# Binder design against a molybdopterin-guanine dinucleotide biosynthesis adapter protein

The target was a bacterial molybdopterin-guanine dinucleotide biosynthesis adapter protein.

Target sequence: MIDFPIPLLGFSAFSGTGKTTLLTRLLPILKRQGLRIAVAKHASHLFEIDHPRKDSYELRKAGASQMLVSARGRMALISESDTKLPEPGLGQMLDYLDTSHLDLVLVEGFKNEAIYKIELHRPALGKPLLCHTDPYIIAVATDEAIPGVPHCLPILNLNDPQEIAGFIRQYMHRYGENGLNDQPSHRLQRQLC

Starting minibinder: MSDITVNAIIDDPDGNGDPDVPAPVLIFARDRDTGRRLRVRAEAPLRELDEYLDEIAAALARR

Backbone model:
Amino acid sequence: MIDFPIPLLGFSAFSGTGKTTLLTRLLPILKRQGLRIAVAKHASHLFEIDHPRKDSYELRKAGASQMLVSARGRMALISESDTKLPEPGLGQMLDYLDTSHLDLVLVEGFKNEAIYKIELHRPALGKPLLCHTDPYIIAVATDEAIPGVPHCLPILNLNDPQEIAGFIRQYMHRYGENGLNDQPSHRLQRQLC
Amino acid sequence: MSDITVNAIIDDPDGNGDPDVPAPVLIFARDRDTGRRLRVRAEAPLRELDEYLDEIAAALARR
């Protein structure tokens, strides 16, 4: 389990379930409640090498050690990393945050990390429930009635971001309540399955 | 074929209440086949982050 000074909560879902869409609906609600939030995200890509982006290449040929990448009108500074440095996992990436000014970190992806997560599930996609194989799932948000969710796991309405935000606030309450993090309420829910 | 992993963190200490407003993002990309890596500091809205990560991954795959 990653030990982090502020609440850390993931979302787990198969592709096409709507993780990013849910996050974009949750952030305004949580912000309106006064929360300061960071988001961590992981993605994997397979590319056929013969599909280059000309803009990035041309900027690099101008001799800069850092490149500007124009994507949808965005500009960036890019530097190549030393190949000897390890790729950061979630824990190391989180060290880049100034947590003194944050209340919550939401995580999309990082499926193998031992963090508490909400599963997003749409039965119409025909994918299995992740809560059967991931012991860190503490709730399931779904858009239809589903059989097979363990009795100990809360079921949330995937189409009701207000309800999901409420669950997140309850999770945060236990995590940061009076500085006491030794109460195992979320752990107990996981253990009852 | 290049197998690129991309990890990103959106660091918005004031809380992002608008997923269409750019926020600071730190991106780590790695080509698992070559070992080449990029570190990117940028601003991107959450709603467009996936497409931006695809662009960073494609840029790394071409190098």

All structures and effects on binding here are a prediction model's best guesses, not measurements.

## The binder's helix and strands

The first variant, p.Leu49Asp, was predicted to bind far more loosely than the starting design, which served as the baseline. Leu49, in the binder's helix, had rested against target Lys41, and with aspartate the model could not place the binder reliably. An acid beside a lysine may look attractive, but much of a lysine side chain is hydrocarbon. The mutation probably replaced useful nonpolar packing with a charge that was costly to bury.

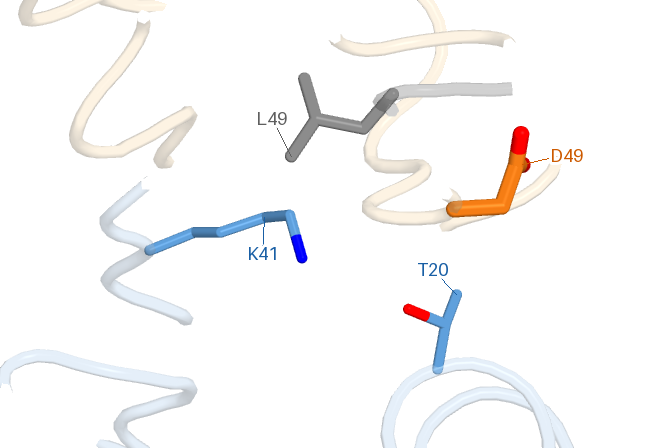
Binder p.Leu49Asp is overlaid on the baseline pose near target Thr20 and Lys41, with the old side chain gray, the new one orange and target residues blue. The close-ups each come from a single predicted structure, whose polar contacts are dashed; the discussion ignores those that don't recur across predictions.

The predicted affinity of the variant combining p.Asn16Met, p.Val40Ala and p.Arg62Gln sank far below the baseline. In the binder, loop residue Asn16 had only grazed target Lys31, Val40 in the third strand had packed against target Ile78, and Arg62 at the helix end had leaned on target Tyr57. No dependable complex emerged. Shortening the valine may have left a gap between the strands and the target, but the effects of the three mutations could not be separated.

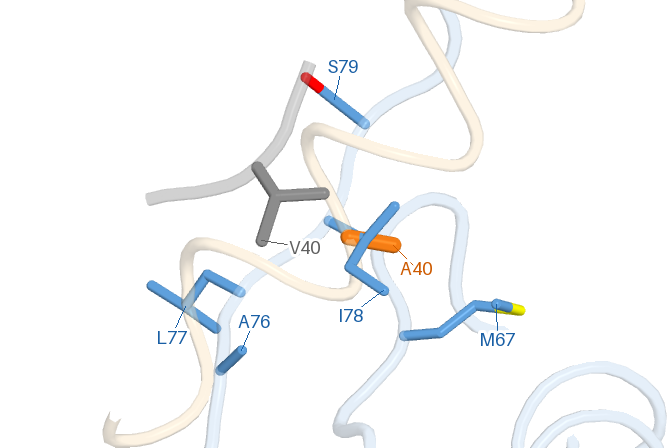
Binder p.Val40Ala is overlaid on the baseline pose near target Ala76, Leu77, Ile78 and Ser79.

With p.Asp3Ala, p.Asn16Arg and p.Phe28Arg in place, modelled binding was far weaker than for the baseline. Binder Asp3 had touched target Leu46, and binder Asn16 had contributed little contact. Phe28, in the binder's second strand, had covered target Pro88, Met93 and Tyr96. The variant's position on the target was uncertain. A charged arginine on that hydrophobic patch was a plausible cause, though it was never tested alone.

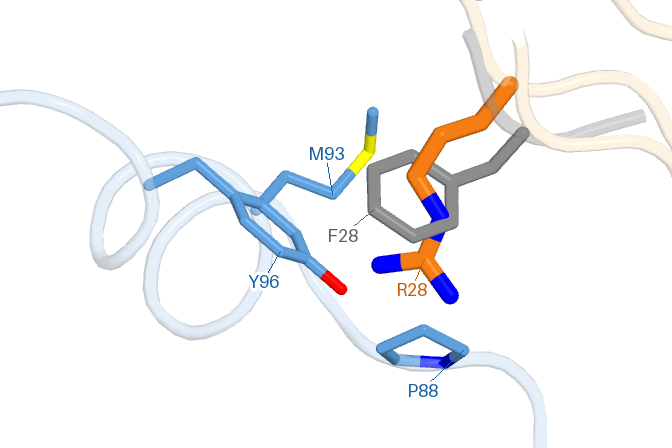
Binder p.Phe28Arg is shown with target Pro88, Met93 and Tyr96.

## The edges of the interface

Grafting p.Glu48Gly onto the baseline left its predicted grip essentially unchanged, and the mutation was not kept. Glu48 in the binder's helix had formed a salt bridge with target Arg74, whereas glycine made no lasting contact. Binder Tyr52 gained packing against Arg74, while binder Glu51 lost packing against target Arg72. Exposed salt bridges compete with water and often contribute little, which may explain why this one was dispensable.

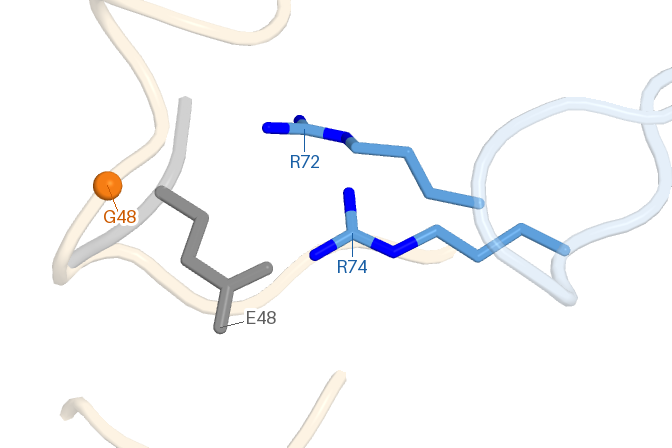
Binder p.Glu48Gly is shown with target Arg72 and Arg74.

Carrying p.Ser2Ile, the binder was expected to bind much like the baseline, which stayed in place. At the start of the binder's first strand, both serine and isoleucine made a backbone hydrogen bond with target Phe47. Isoleucine also packed against target Ile49, but a contact so near the chain end was perhaps too exposed or mobile to matter.

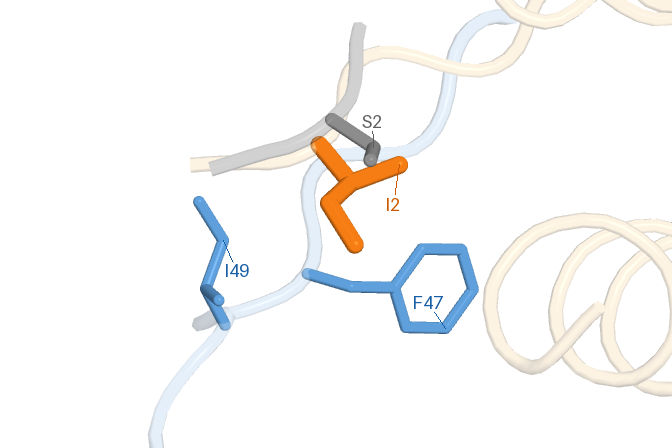
Binder p.Ser2Ile is shown with target Phe47 and Ile49.

In effect, p.Arg62Phe moved predicted binding neither up nor down, and it too was set aside. Where the binder's arginine had leaned on target Tyr57, phenylalanine lay against target Phe47, Ile49 and Arg53. Binder Ala59 also met target Leu59. The aromatic ring suited its largely nonpolar neighbours, but the new contacts apparently only made up for the old one.

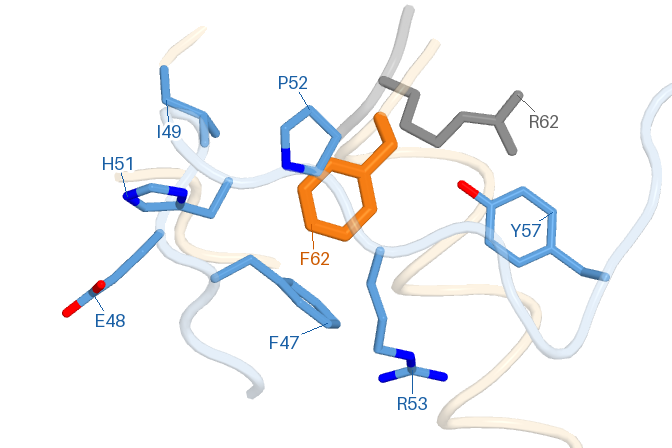
Binder p.Arg62Phe is shown with target residues including Phe47, Ile49, Arg53 and Tyr57.

## Around target Lys41 and His42

For p.Ala8Gln, the prediction was much looser binding. Ala8, midway along the binder's first strand, had paired backbone to backbone with target Lys41, and the glutamine variant had no trustworthy docked structure. Glutamine can make the same backbone bond, so its longer, polar side chain was the likely problem. There may have been room for little more than a methyl group.

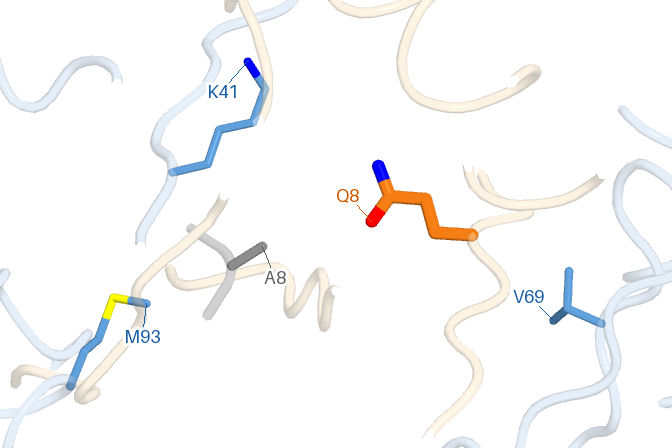
Binder p.Ala8Gln is overlaid on the baseline pose near target Lys41, Val69 and Met93.

The computed affinity of the variant with p.Gly15Tyr, p.Asp50Leu and p.Asp54Glu fell far below the baseline. The backbone of binder loop residue Gly15 had hydrogen-bonded to target Lys31. In the binder's helix, Asp50 had made a hydrogen bond to target Thr20 and a salt bridge with target Lys41, despite the nearby negative charge of target Glu108. Binder Asp54 had hydrogen-bonded to target His45. The model settled on no convincing arrangement for the variant. Leucine cannot supply aspartate's polar bonds, glutamate changes the reach of the acid, and tyrosine restricts a loop more than glycine does, so any of the three could have contributed.

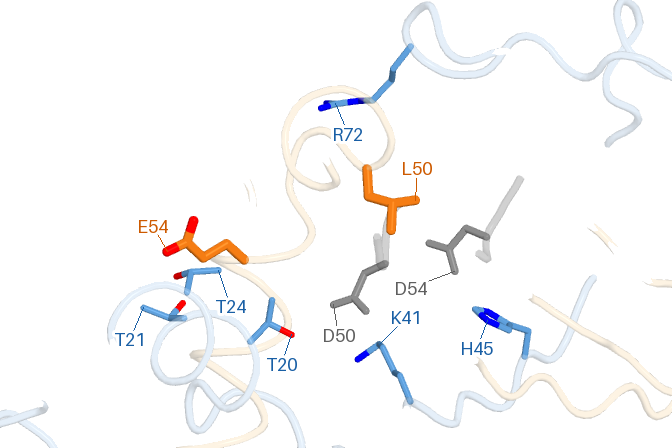
Binder p.Asp50Leu and p.Asp54Glu are overlaid on the baseline pose near target residues including Thr20, Lys41 and His45.

With p.Asn7Leu in place, predicted binding was far weaker than for the baseline. Asn7, in the binder's first strand, had hydrogen-bonded to target His42 and Glu87 while packing against target His42, Met93 and Phe110. With leucine, the binding mode became unclear. The two side chains are similar in size, so the result suggested that the amide's hydrogen bonds mattered even among hydrophobic neighbours.

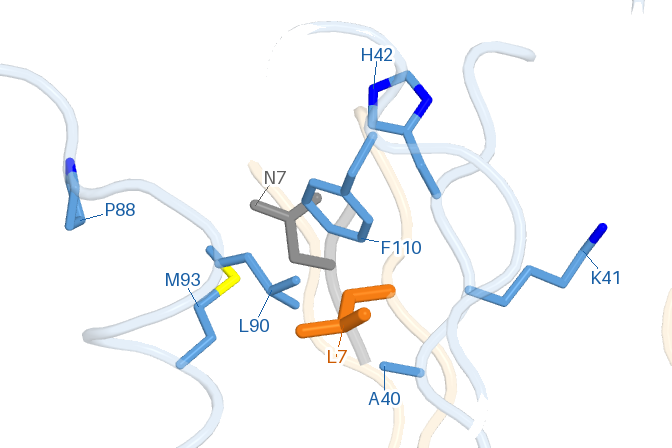
Binder p.Asn7Leu is shown with target residues including His42, Met93 and Phe110.

## The loop near target Lys31 and the binder's helix

Grafting p.Pro13Ala onto the baseline greatly improved its predicted grip, and this variant became the new baseline. Pro13, in the loop after the binder's first strand, had only brushed target Arg36, His101 and Leu102. Alanine used its backbone to hydrogen-bond with target Lys31 and with the backbone of target Ile37. Binder Asp12 also gained packing against target Leu27 and a salt bridge with Lys31. Some first-strand contacts disappeared, including the bond from binder Thr5 to target Glu87. Proline lacks a backbone NH and restricts the chain's shape, so removing it probably let the strand pairing extend further.

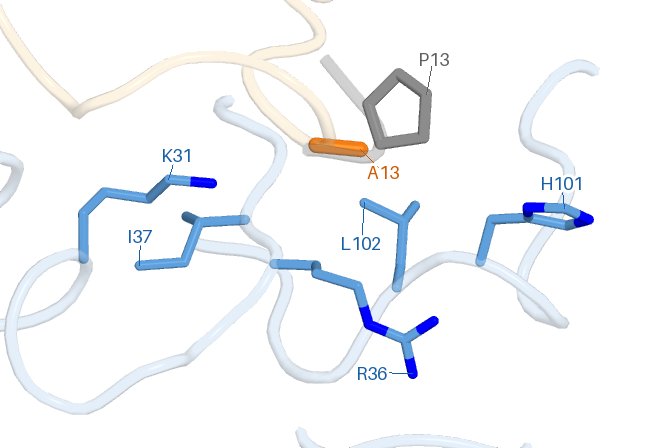
Binder p.Pro13Ala is shown with target Lys31, Arg36, Ile37, His101 and Leu102.

Carrying p.Glu55Phe, the binder was predicted to bind about as well as the new baseline, and the mutation was dropped. Glu55 in the binder's helix had packed against target Tyr57 and Ala71, and phenylalanine added target Val69 and Ser70. Binder Glu51 gained a salt bridge with target Arg74 but lost packing against target Arg72, and binder Pro45 slipped off Arg74. These gains and losses may have cancelled out.

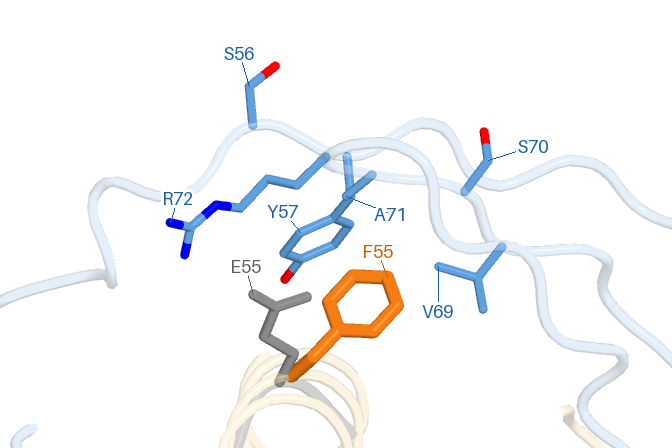
Binder p.Glu55Phe is shown with target residues including Tyr57, Val69, Ser70 and Ala71.

Overall, p.Asp14Tyr pushed predicted binding downward and was discarded. Binder loop residue Asp14 had scarcely reached target Lys31, while tyrosine packed against target His101. Some packing appeared elsewhere, but binder Ala13 lost its bond to Lys31, binder Asp12 left target Leu27, and binder Leu46 left target Leu23. The ring seemed to win its contact by pulling the loop out of a better position.

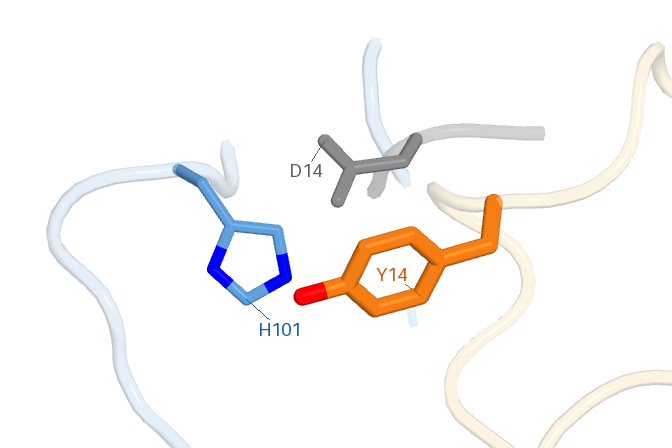
Binder p.Asp14Tyr is shown with target His101.

## The target's Leu23 helix and paired strands

The p.Leu46Lys variant was modelled as binding much more loosely than the baseline. Leu46, at the start of the binder's helix, had packed against Leu23 and Thr24 in a target helix. Lysine instead formed a salt bridge with target Glu108, and binder Asp12 lost its contacts with target Leu27 and Lys31. The new charge pair apparently could not repay the loss of hydrophobic packing and the disturbance to the loop.

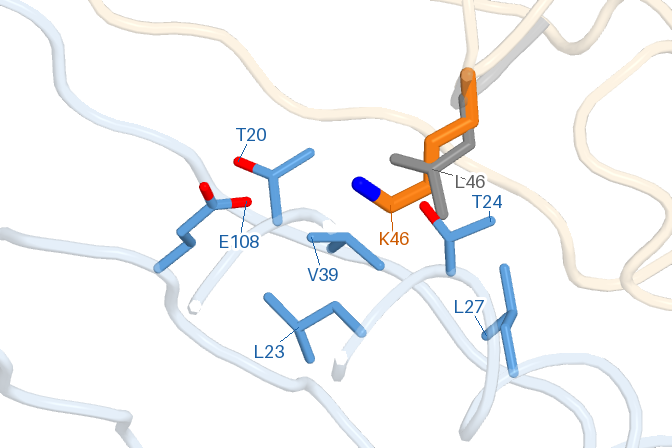
Binder p.Leu46Lys is shown with target residues including Leu23, Thr24, Leu27 and Glu108.

The expected affinity of the variant with p.Thr5Phe, p.Arg37Trp and p.Ala57Leu dropped below the baseline. Binder position 5 made only glancing contact as either residue. Arg37, in the binder's third strand, had bonded to the backbone of target Leu85 and Pro86 and formed a salt bridge with target Glu87. Tryptophan instead packed against target Glu87 and Pro88 and paired its backbone with target Ser81. In the binder's helix, Ala57 had fitted against target His45 and Phe47, but leucine held no stable contact. The binder's first three residues also lost their contacts with target Leu46 and Phe47. Added bulk may have pried that end apart, although no single mutation could be blamed.

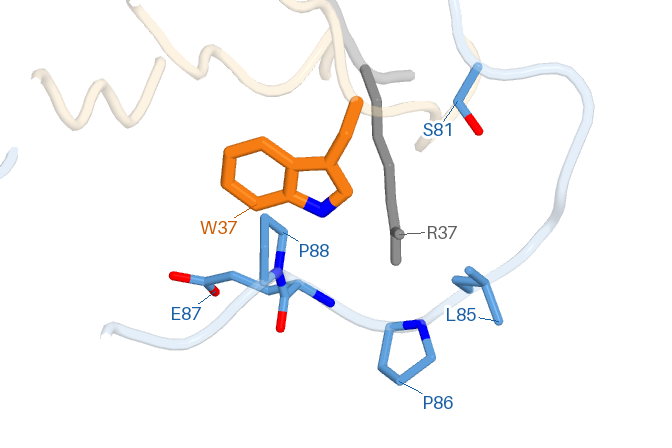
Binder p.Arg37Trp is shown with target Ser81, Leu85, Pro86, Glu87 and Pro88.

With p.Ile10Leu in place, computed binding was stronger, and the variant became the baseline. This first-strand position of the binder kept its backbone bond with target Val39 but no longer packed against it. Binder Thr5 regained its bond to target Glu87 and binder Arg39 packed against target Tyr96, while binder Arg62 left target Tyr57. The local contacts did not explain the gain. Moving the side-chain branch away from the backbone may have let the strands settle better.

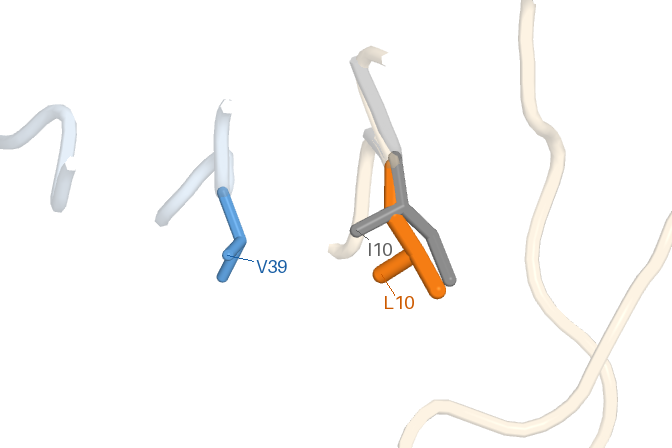
Binder p.Ile10Leu is shown with target Val39.

Grafting p.Ile9Leu, p.Asp12Ala and p.Arg37Glu onto that baseline improved its predicted grip, and all three were kept. Binder Leu9 retained isoleucine's packing against target Met93 and Leu97 and added target Ala40. Binder Ala12 gave up the salt bridge with target Lys31, but preserved the packing against target Leu27 and the backbone bonds to target Lys31 and Ile37. Binder Glu37 traded arginine's bonds to target Leu85 and Pro86 for backbone and side-chain bonding with target Ser81, while binder Arg30 took up the bond to Leu85. Binder Phe28 lost touch with target Pro88. Closer packing and rearranged hydrogen bonds may both have helped, but the gain belonged to the combination.

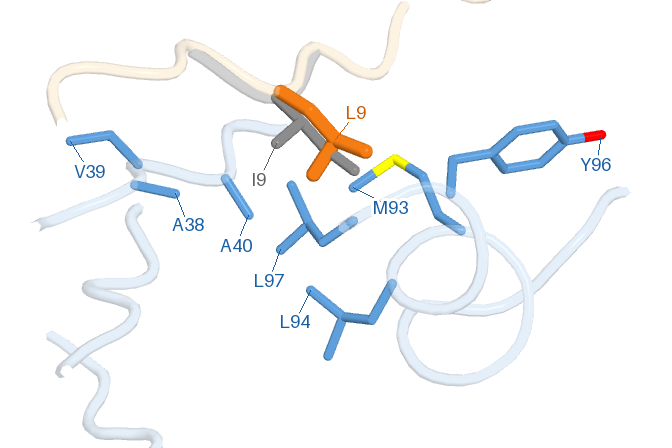
Binder p.Ile9Leu is shown with target residues including Ala40, Met93 and Leu97.

## The whole interface

The best design carried p.Ile9Leu, p.Ile10Leu, p.Asp12Ala, p.Pro13Ala and p.Arg37Glu. It was predicted to bind far better than the starting design, with a confidently modelled interface.

Final sequence: MSDITVNALLDAADGNGDPDVPAPVLIFARDRDTGRELRVRAEAPLRELDEYLDEIAAALARR

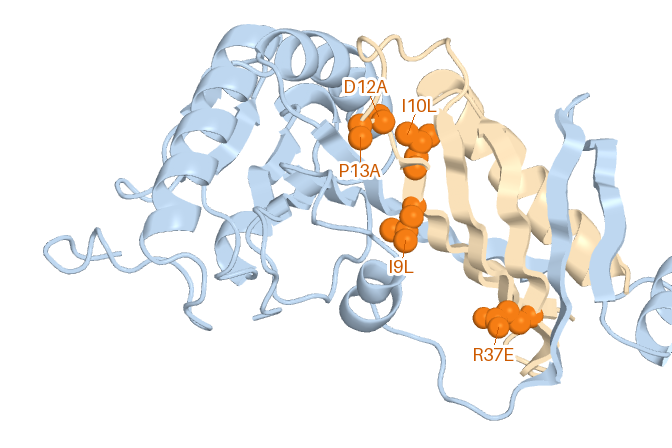
The final complex is shown with the target pale blue, the binder pale orange and the side chains that differ from the start as orange spheres.

The predictions favored a binder that paired its backbone with two target stretches: its first strand and following loop along Ile37 to Phe47, and its third strand along Leu77 to Thr83. Within the binder, they favored a small residue at 8, a hydrogen-bonding amide at 7, leucine at 10 and alanine in place of proline at 13. Nonpolar side chains were preferred at binder position 46, against target Leu23 and Thr24, and at 49, against target Lys41.

Support was less direct for binder residues changed only in groups. These included Leu9 and Phe28 on the hydrophobic patch around target Met93, Val40 against target Ile78, the small Ala12 and Ala57, and the acids Glu37, Asp50 and Asp54 facing target Ser81, Lys41 and His45, respectively.

The predictions argued against charges at binder positions 46 and 49, a longer side chain at 8, leucine at 7 and a bulky ring at 14. Extra hydrophobic contacts at binder positions 2, 55 and 62 brought no predicted benefit. What the models favored most was continuous backbone pairing, supported by side chains that fitted without displacing it.